Biochemist: The target is a dinitrogenase iron-molybdenum cofactor biosynthesis protein from Spirochaetota, possibly one domain of it: MKTAIPTNDKISISNVFGRAEYFAIFDESGIVEILDNRENAKLPGGAGINTAQALIKNEVNRIITIDFGPKAKDTIKDRNIEVIMVKEEKTINDLIKQYK

The starting binder is a nanobody, numbered sequentially along its chain: QVQLQESGGGLVQAGGSLRLSCAASGRTSSIDLMGWFRQAPGKEREFVAAILWIYGSTKYVDSVKGRFTISRDNSKNTVYLEMNSLKPEDTAVYYCGAGRPGNLVKGGAEQYDYWGQGTQVTVSS

Co-folded model of the target and the binder:
């Protein structure tokens, strides 16, 4: 299972999804990728769509995020991708411990 | 611009140990991925080990698992490769690489933007 967490500082979960600068990507072995999302984050529009498409291309199965907009939700529809919403800022390391 | 300098290579008998160091200098704040590759004469450069700087996550080629350990020292901007139980087939020039955001699983040399000059490791039988 491949899980993505949006982040701007590579330490804490971002408050935003589509305009997050990076994604930390982890599996059972730990964090295996830092995905650079800065080109999508800078788009004048469609950031959520393009970011979701980048995660689909990266074969992500699960997203842990504070915010997840309707365009991103529509983009992952029918893709067998779980979205876990969290309410408060946490470190990426704490989220990995909680969700493996 | 990042500069990488390897050290710690040398001649060792089979079963012996060596510790390689790779010191990074310059604009190191943009580096997220560091790795070790090796190249024996007449062969392609092959992946040995990699580490994600911030997270400490590591990956190894199967032939070195359990024998080699990659680690980092945050205070020195230095990555290490501790090599134990060395075999003659480990003989190669070892190169340190550094790259921007990257993927441990894919592991390819194309992810590394900067390379050191290499350090020779020779394992005699």
């Amino acid at each position: 299972m491949k899980t993505a967490i949006p982040t701007n500082d590579k330490i804490s979960i971002s408050n935003v999804f589509g305009r997050a600068e990076y994604f930390a990507i982890f599996d059972e072995s730990g964090i295996v990728e830092i995905l650079d999302n800065r080109e999508n984050a800078k788009l004048p529009g469609g950031a959520g769509i393009n970011t979701a498409q980048a995660l689909i291309k990266n074969e992500v199965n699960r997203i842990i995020t504070i915010d997840f907009g309707p365009k991103a939700k529509d983009t992952i529809k029918d893709r067998n991708i779980e979205v876990i919403m969290v309410k408060e800022e946490k470190t990426i390391n704490d989220l990995i411990k909680q969700y493996k | 611009q990042v500069q990488l300098q390897e050290s710690g290579g040398g001649l060792v008998q089979a079963g012996g140990s060596l510790r390689l160091s790779c010191a990074a200098s310059g604009r190191t704040s943009s580096i997220d991925l560091m790795g070790w590759f090796r190249q024996a004469p007449g062969k392609e450069r092959e992946f040995v080990a990699a580490i994600l700087w911030i997270y400490g996550s590591t990956k190894y080629v199967d032939s070195v698992k359990g024998r080699f350990t990659i680690s980092r020292d945050n205070s020195k901007n230095t990555v290490y490769l501790e090599m134990n139980s060395l075999k003659p087939e480990d003989t190669a020039v070892y190169y340190c690489g550094a790259g921007r955001p990257g993927n441990l699983v894919k592991g390819g040399a194309e992810q590394y933007d900067y390379w050191g000059q290499g350090t020779q490791v020779t394992v005699s039988s």

Where do they meet?

Structural biologist: Around the target's strand from Ile31 to Asp36, with its Tyr22 and loop residue Lys10 nearby. All three of the nanobody's binding loops, the CDRs, take part. Every structure and verdict here comes from computation, not from an assay.

Biochemist: The first variant has valine in place of Tyr55 and tyrosine in place of Ser57. In CDR2, Tyr55 hydrogen-bonds to the backbone of target Lys10 and packs against that residue, Ile31 and Ile34; Ser57 bonds to the target's Ile31 backbone. Does binding improve?

Structural biologist: No, predicted binding is far worse, with no reliable pose. Losing both hydrogen bonds may leave CDR2 unanchored.

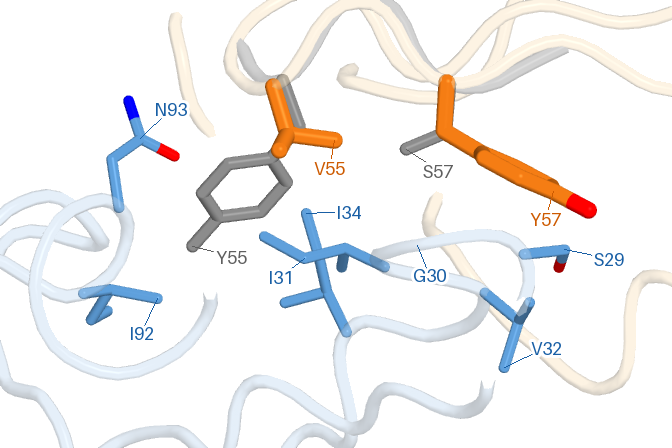
Valine in place of Tyr55 and tyrosine in place of Ser57, overlaid on the parent's pose near target Ile31 and Ile34, with old side chains gray, new ones orange and target residues blue. Dashes in these pictures mark polar contacts in a single prediction; the description keeps to bonds found in a majority of the models.

Biochemist: How would it fare with glutamate in place of Asp32, tryptophan in place of Tyr55 and glutamate in place of Leu104? CDR1's Asp32 salt-bridges target Lys10, and CDR3's Leu104 packs on target Val32, their backbones bonded.

Structural biologist: Likely far worse than the parent sequence. No convincing complex forms; a charge beside the hydrophobic valine could contribute.

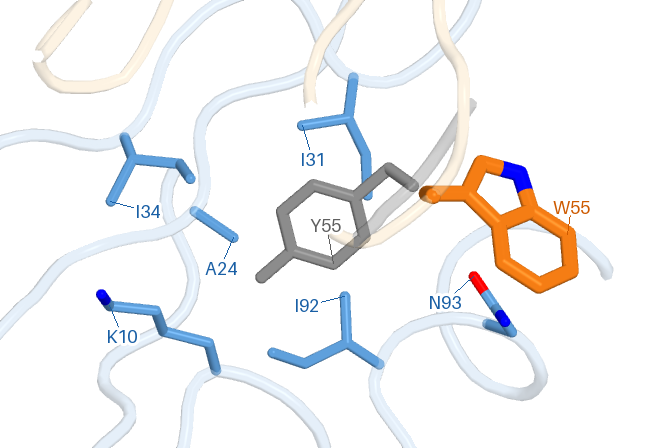
Tryptophan in place of Tyr55, overlaid on the parent's pose near target Lys10, Ile31 and Ile34.

Biochemist: In CDR3, Pro101 rests on target Tyr22, Ile34 and Asp36, and Asn103 hydrogen-bonds to target Glu33. Would glycine in place of Pro101 and serine in place of Asn103 hurt?

Structural biologist: No, they should help, and this becomes the parent sequence. Gly101 only grazes target Ile34, and Ser103 packs on Glu33 without the bond. These reduced contacts don't explain the gain.

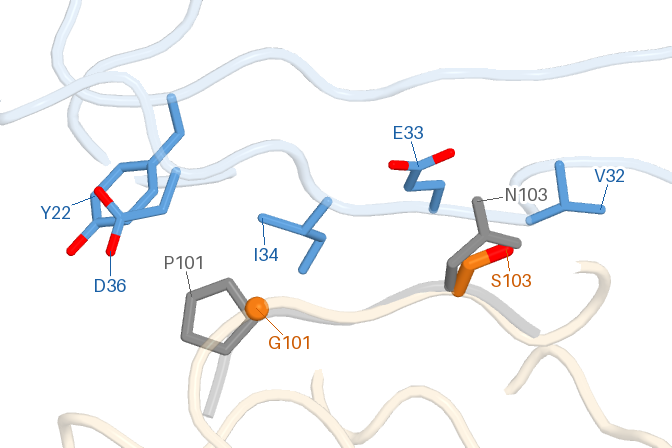
Glycine in place of Pro101 and serine in place of Asn103, near target Tyr22, Glu33 and Ile34.

Biochemist: Do phenylalanine in place of Ile54 and leucine in place of Ser103 improve binding? CDR2's Ile54 lies against target Lys10 and Ile11, and Ser103 against Glu33.

Structural biologist: No, the prediction is far worse, with no settled pose. Either larger side chain may crowd the interface.

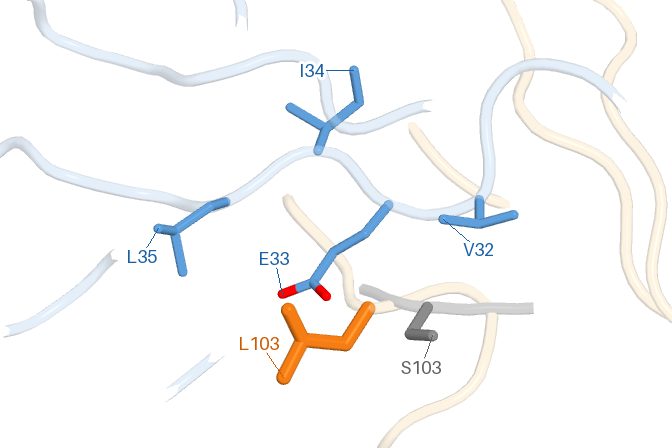
Leucine in place of Ser103, near target Val32, Glu33 and Ile34.

Biochemist: Suppose it carries valine in place of Tyr55, aspartate in place of Ser57 and leucine in place of Gly102. Tyr55 and Ser57 hold their backbone partners, and Gly102 pairs backbones with target Ile34.

Structural biologist: Likely far worse, and the binder finds no dependable position. All three hydrogen bonds are put at risk together.

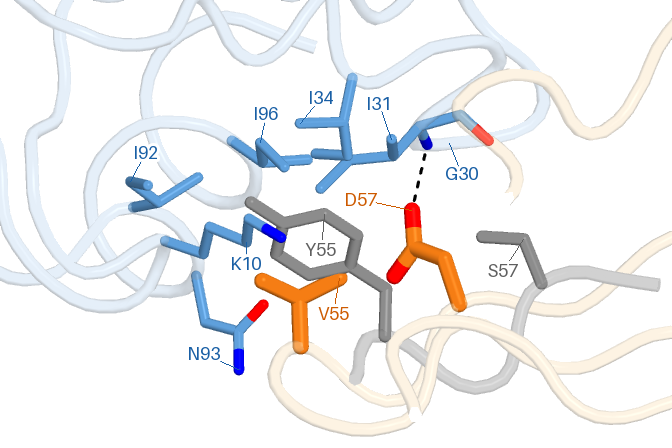
Valine in place of Tyr55 and aspartate in place of Ser57, near target Lys10, Ile31 and Ile34.

Biochemist: Would alanine in place of Asp32 and glutamate in place of Arg100 hurt? Asp32 bridges to target Lys10 and packs on Ile34; CDR3's Arg100 just brushes target Arg38.

Structural biologist: No, they should help, and both carry forward. Glu100 salt-bridges target Arg38, and Ala32 packs on target Lys10 and Ile34. The backbones of Glu100 and Ser30 bond to that lysine, while Tyr55 trades target Ile34 for the helix residues Ile92 and Asn93. Turning like charges into an opposite pair plausibly helps, though neither edit is isolated.

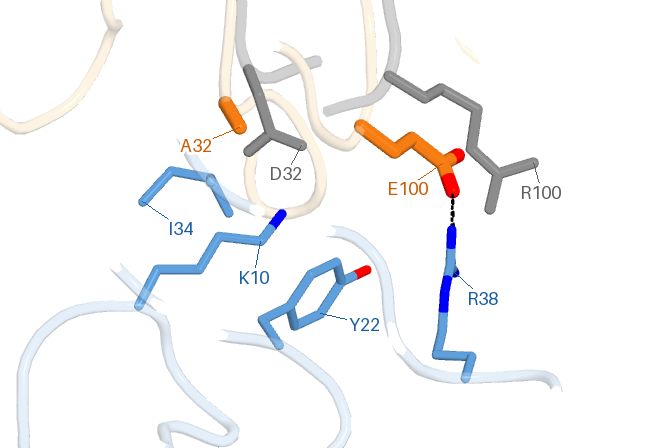
Alanine in place of Asp32 and glutamate in place of Arg100, near target Lys10, Ile34 and Arg38.

Biochemist: The binder's own Ile31, in CDR1, grazes target Lys10, and Gly102 bonds to target Ile34. Do histidine in place of Ile31 and threonine in place of Gly102 improve binding?

Structural biologist: No, it is predicted to be far worse, with no trustworthy pose. A branched side chain may not fit where the backbones meet.

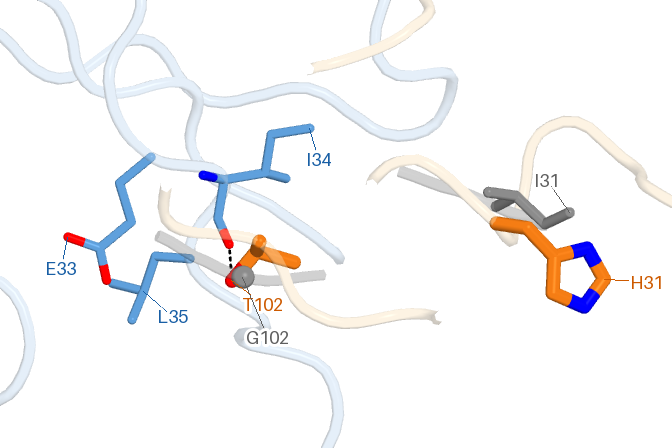
Threonine in place of Gly102 and histidine in place of binder Ile31, with target Glu33, Ile34 and Leu35.

Biochemist: How would it fare with asparagine in place of Ser30, tyrosine in place of Leu52 and tyrosine in place of Glu100? Ser30 and Glu100 hold target Lys10, Glu100 also Arg38, and CDR2's Leu52 covers target Ile31 and Val32.

Structural biologist: Likely far worse, without a credible complex. Tyrosine cannot make the salt bridge, and may be too big at 52.

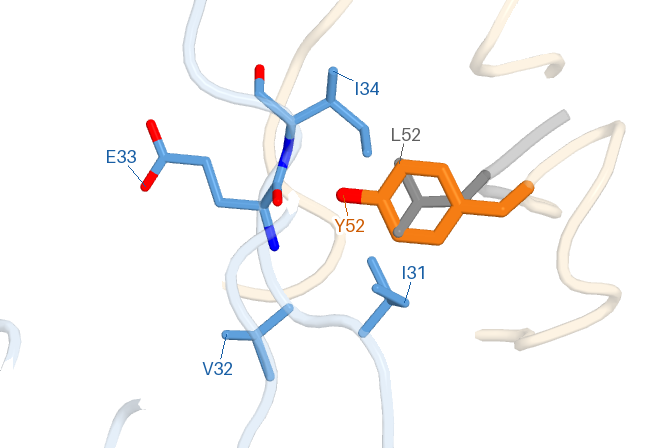
Tyrosine in place of Leu52, beside target Ile31 through Ile34.

Biochemist: Would aspartate in place of Ser30, glutamate in place of Ile31 and phenylalanine in place of Leu104 hurt? The first two contact target Lys10, Ile31 only faintly; Leu104 pairs backbones with target Val32.

Structural biologist: Yes, probably badly. Acids near a lysine sound attractive, but no reliable pose emerges to show what goes amiss.

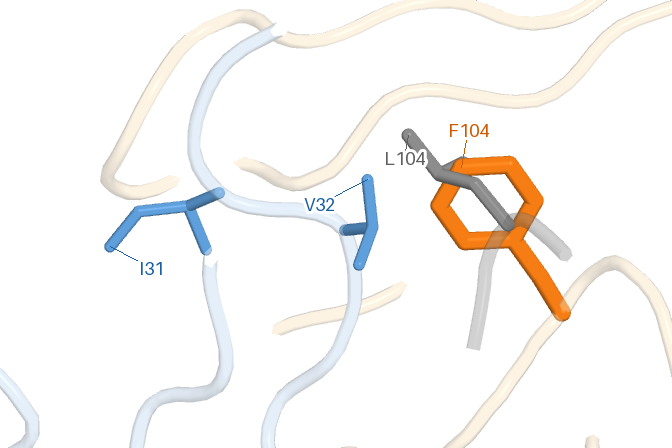
Phenylalanine in place of Leu104, overlaid on the parent's pose near target Ile31 and Val32.

Biochemist: Do alanine in place of Gly101, alanine in place of Val105 and histidine in place of Lys106 improve binding? Gly101 grazes target Ile34, Val105 packs on target Val32, and Lys106 salt-bridges target Glu33 and hydrogen-bonds to target Asn58.

Structural biologist: Yes, predicted binding rises, giving a new parent sequence. Ala101 nestles against target Tyr22, Ile34 and Asp36, while Ala105 and His106 make no lasting contact. The added methyl may fill a small hollow, though the three edits share the credit.

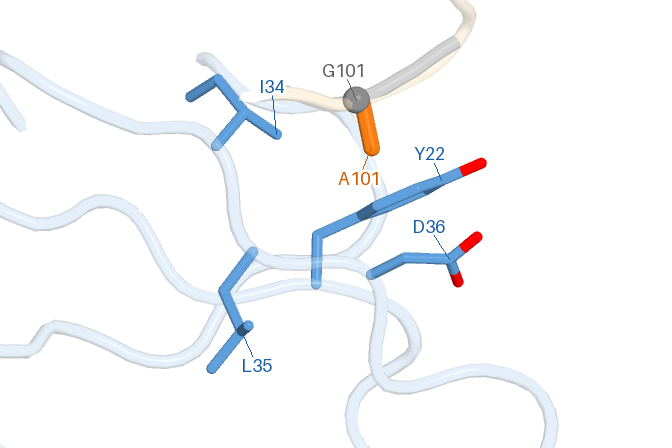
Alanine in place of Gly101, near target Tyr22, Ile34 and Asp36.

Biochemist: Suppose it carries aspartate in place of Ala32, proline in place of Glu100 and proline in place of Ala101, changing the contacts with target Lys10, Arg38 and the Tyr22 patch.

Structural biologist: Likely far worse. Asp32 only skims target Ile34, Pro100 loses both partners, and Pro101 keeps target Tyr22 and Ile34 but not Asp36. Ser30's bond also goes, and Tyr55 shifts from target Asn93 to Ile34. Dismantling the polar network probably matters.

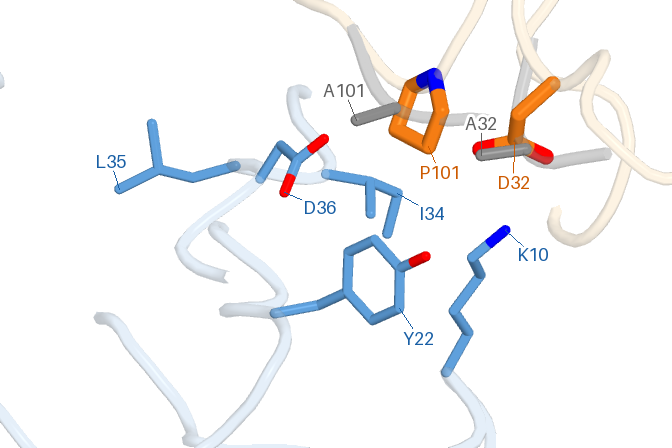
Proline in place of Ala101 and aspartate in place of Ala32, near target Lys10, Tyr22 and Ile34.

Biochemist: Would aspartate in place of Ala32 and asparagine in place of Ser103 hurt? Ala32 touches target Lys10 and Ile34, and Ser103 target Glu33.

Structural biologist: Yes, the predicted loss is large. Asn103 regains its bond to Glu33, but Asp32 meets Lys10 without a salt bridge and leaves Ile34. An unpaired charge there may be costly.

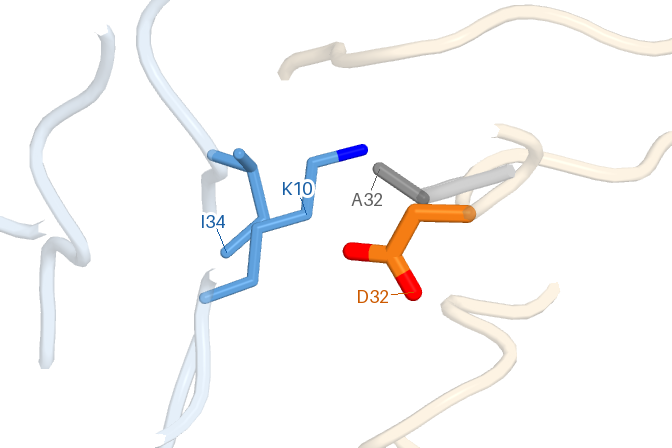
Aspartate in place of Ala32, near target Lys10 and Ile34.

Biochemist: Do alanine in place of Ser30 and phenylalanine in place of Ser57 improve binding? These serines bond to target Lys10 and Ile31 respectively.

Structural biologist: No, modelled binding drops sharply. Ala30 keeps its backbone bond, whereas Phe57 swaps a hydrogen bond for packing on target Gly30 and Ile31. Ser103 gains a bond to target Val32, and Ala101 leaves target Tyr22. I suspect the missing hydroxyl at 57.

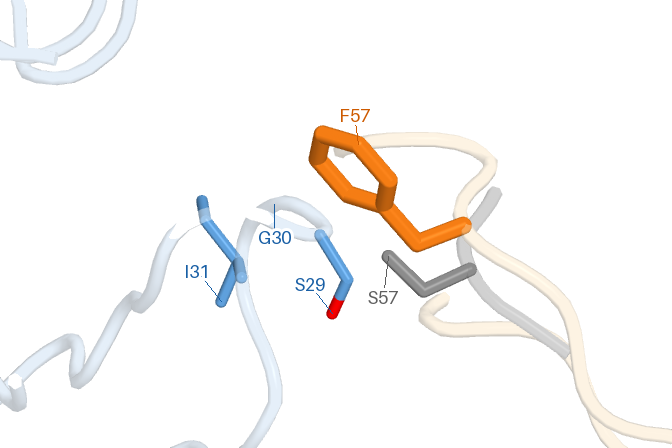
Phenylalanine in place of Ser57, near target Ser29, Gly30 and Ile31.

Biochemist: How would it fare with asparagine in place of Tyr55 and proline in place of Ser103? Tyr55 now spans target Lys10, Ile31, Ile92 and Asn93; Ser103 lies on target Glu33.

Structural biologist: Likely far worse. Pro103 still touches Glu33, but Asn55 reaches only target Ile31. Ile54 slides from target Lys10 to Ile31 and Ile92, and Ser57 loses its bond. Asparagine seems too short to hold CDR2 in position.

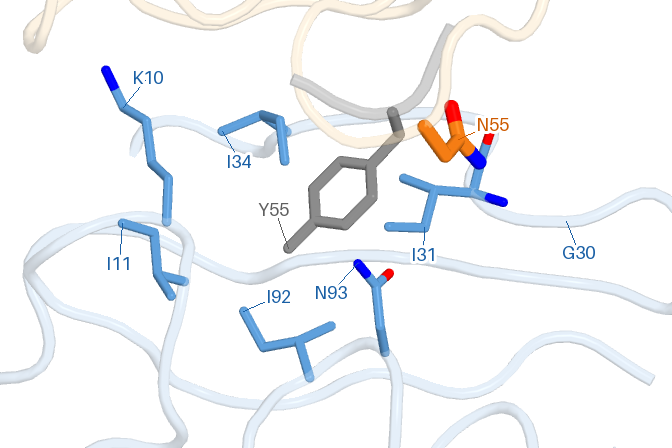
Asparagine in place of Tyr55, near target Lys10, Ile31, Ile92 and Asn93.

Biochemist: Would alanine in place of Ser57 and phenylalanine in place of Ala101 hurt? Ser57 bonds to target Ile31, and Ala101 sits against target Tyr22, Ile34 and Asp36.

Structural biologist: Yes, severely in the prediction, with no stable placement. The hydroxyl is gone, and the ring may overfill alanine's space.

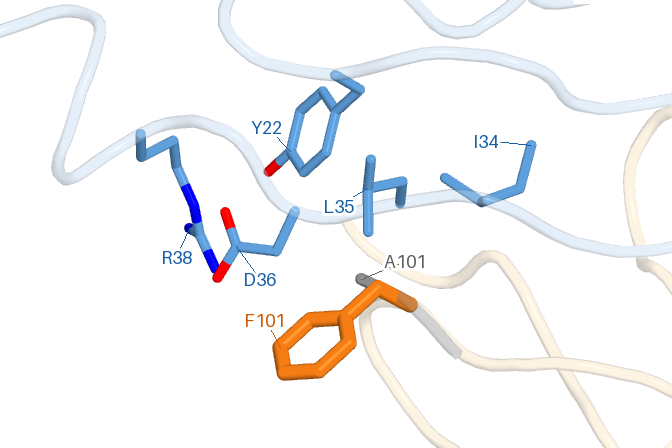
Phenylalanine in place of Ala101, near target Tyr22, Ile34 and Asp36.

Biochemist: Do valine in place of Tyr55, arginine in place of Ser57 and arginine in place of Leu104 improve binding? Those residues bond to the backbone of target Lys10, Ile31 and Val32.

Structural biologist: No, expected binding is far worse, and the pose is uncertain. Long, charged side chains probably suit this hydrophobic stretch poorly, and valine lacks tyrosine's reach.

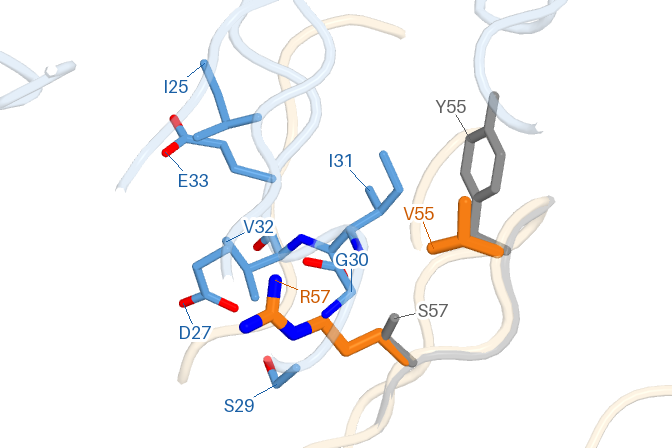
Valine in place of Tyr55 and arginine in place of Ser57, overlaid on the parent's pose near target Gly30, Ile31 and Val32.

Biochemist: Suppose it carries isoleucine in place of Leu52, which covers target Ile31 and Val32, and phenylalanine in place of Tyr55, which bonds to target Lys10.

Structural biologist: Likely worse, though not drastically. Ile52 only brushes target Ile31 and Ile34. Phe55 packs on both, plus Ile92 and Asn93, but cannot make the hydrogen bond. Either loss could matter.

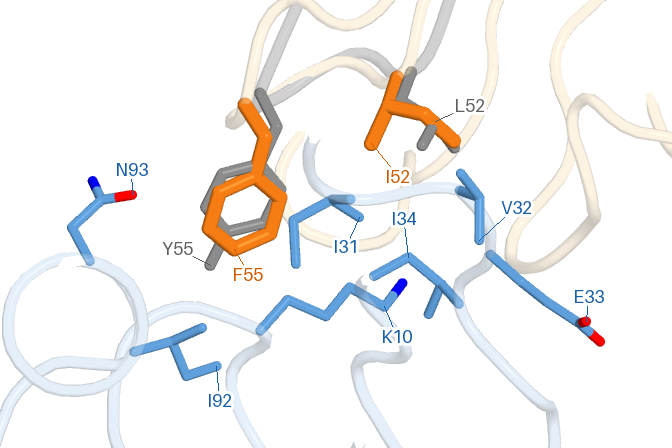
Phenylalanine in place of Tyr55 and isoleucine in place of Leu52, near target Lys10, Ile31 and Val32.

Biochemist: Would asparagine in place of Tyr55 and serine in place of Gly102 hurt? They bond to the backbone of target Lys10 and Ile34 respectively.

Structural biologist: Yes, probably a great deal; no clear pose results. Even serine may crowd position 102, although Asn55 could suffice to explain it.

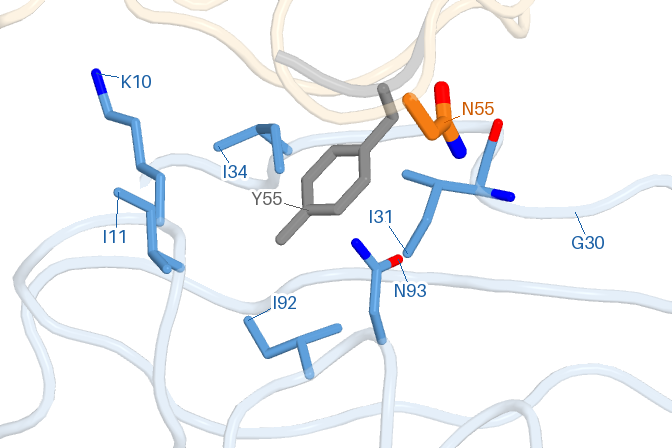
Asparagine in place of Tyr55, overlaid on the parent's pose near target Lys10, Ile31 and Ile92.

Biochemist: Do phenylalanine in place of Tyr55 and glycine in place of Ser103 improve binding? The parent residues hold target Lys10 and Glu33.

Structural biologist: No, the prediction is far worse. Phe55 again packs without the hydrogen bond, and Gly103 only skims target Val32 and Glu33. The steeper fall than with the earlier Phe55 variant suggests that serine matters too.

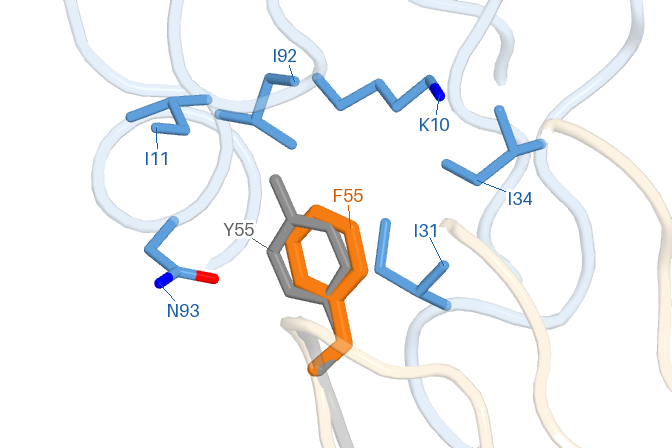
Phenylalanine in place of Tyr55, near target Lys10, Ile31, Ile34 and Ile92.

Biochemist: Which design comes out best?

Structural biologist: The one carrying Ala32, Glu100, Ala101, Ser103, Ala105 and His106. It is predicted to bind far better than the start, with a confidently modelled interface: QVQLQESGGGLVQAGGSLRLSCAASGRTSSIALMGWFRQAPGKEREFVAAILWIYGSTKYVDSVKGRFTISRDNSKNTVYLEMNSLKPEDTAVYYCGAGEAGSLAHGGAEQYDYWGQGTQVTVSS

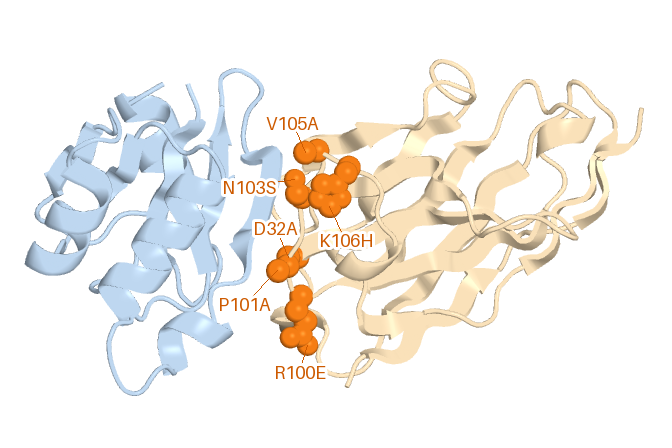
The whole final complex, with the target pale blue, the binder pale orange and side chains that differ from the start as orange spheres.

Biochemist: So what does this target want?

Structural biologist: The predictions favor backbone pairing with its strand, through Gly102 to target Ile34 and Leu104 to target Val32. Around that they favor small side chains: alanine at 101 against target Tyr22, serine at 103 beside target Glu33, and alanine at 32 by target Lys10 and Ile34. Glutamate at 100 complements target Arg38 and, like Ser30, holds Lys10 through its backbone. In CDR2, Leu52 and Ile54 supply hydrophobic packing, while the hydroxyls of Tyr55 and Ser57 bond to the target's backbone.

They disfavor losing those hydroxyls, replacing Gly102, restoring aspartate at 32, and putting bulk at 57, 101 or 103 or charge at 104. Since edits always come in groups, each of these preferences is an inference.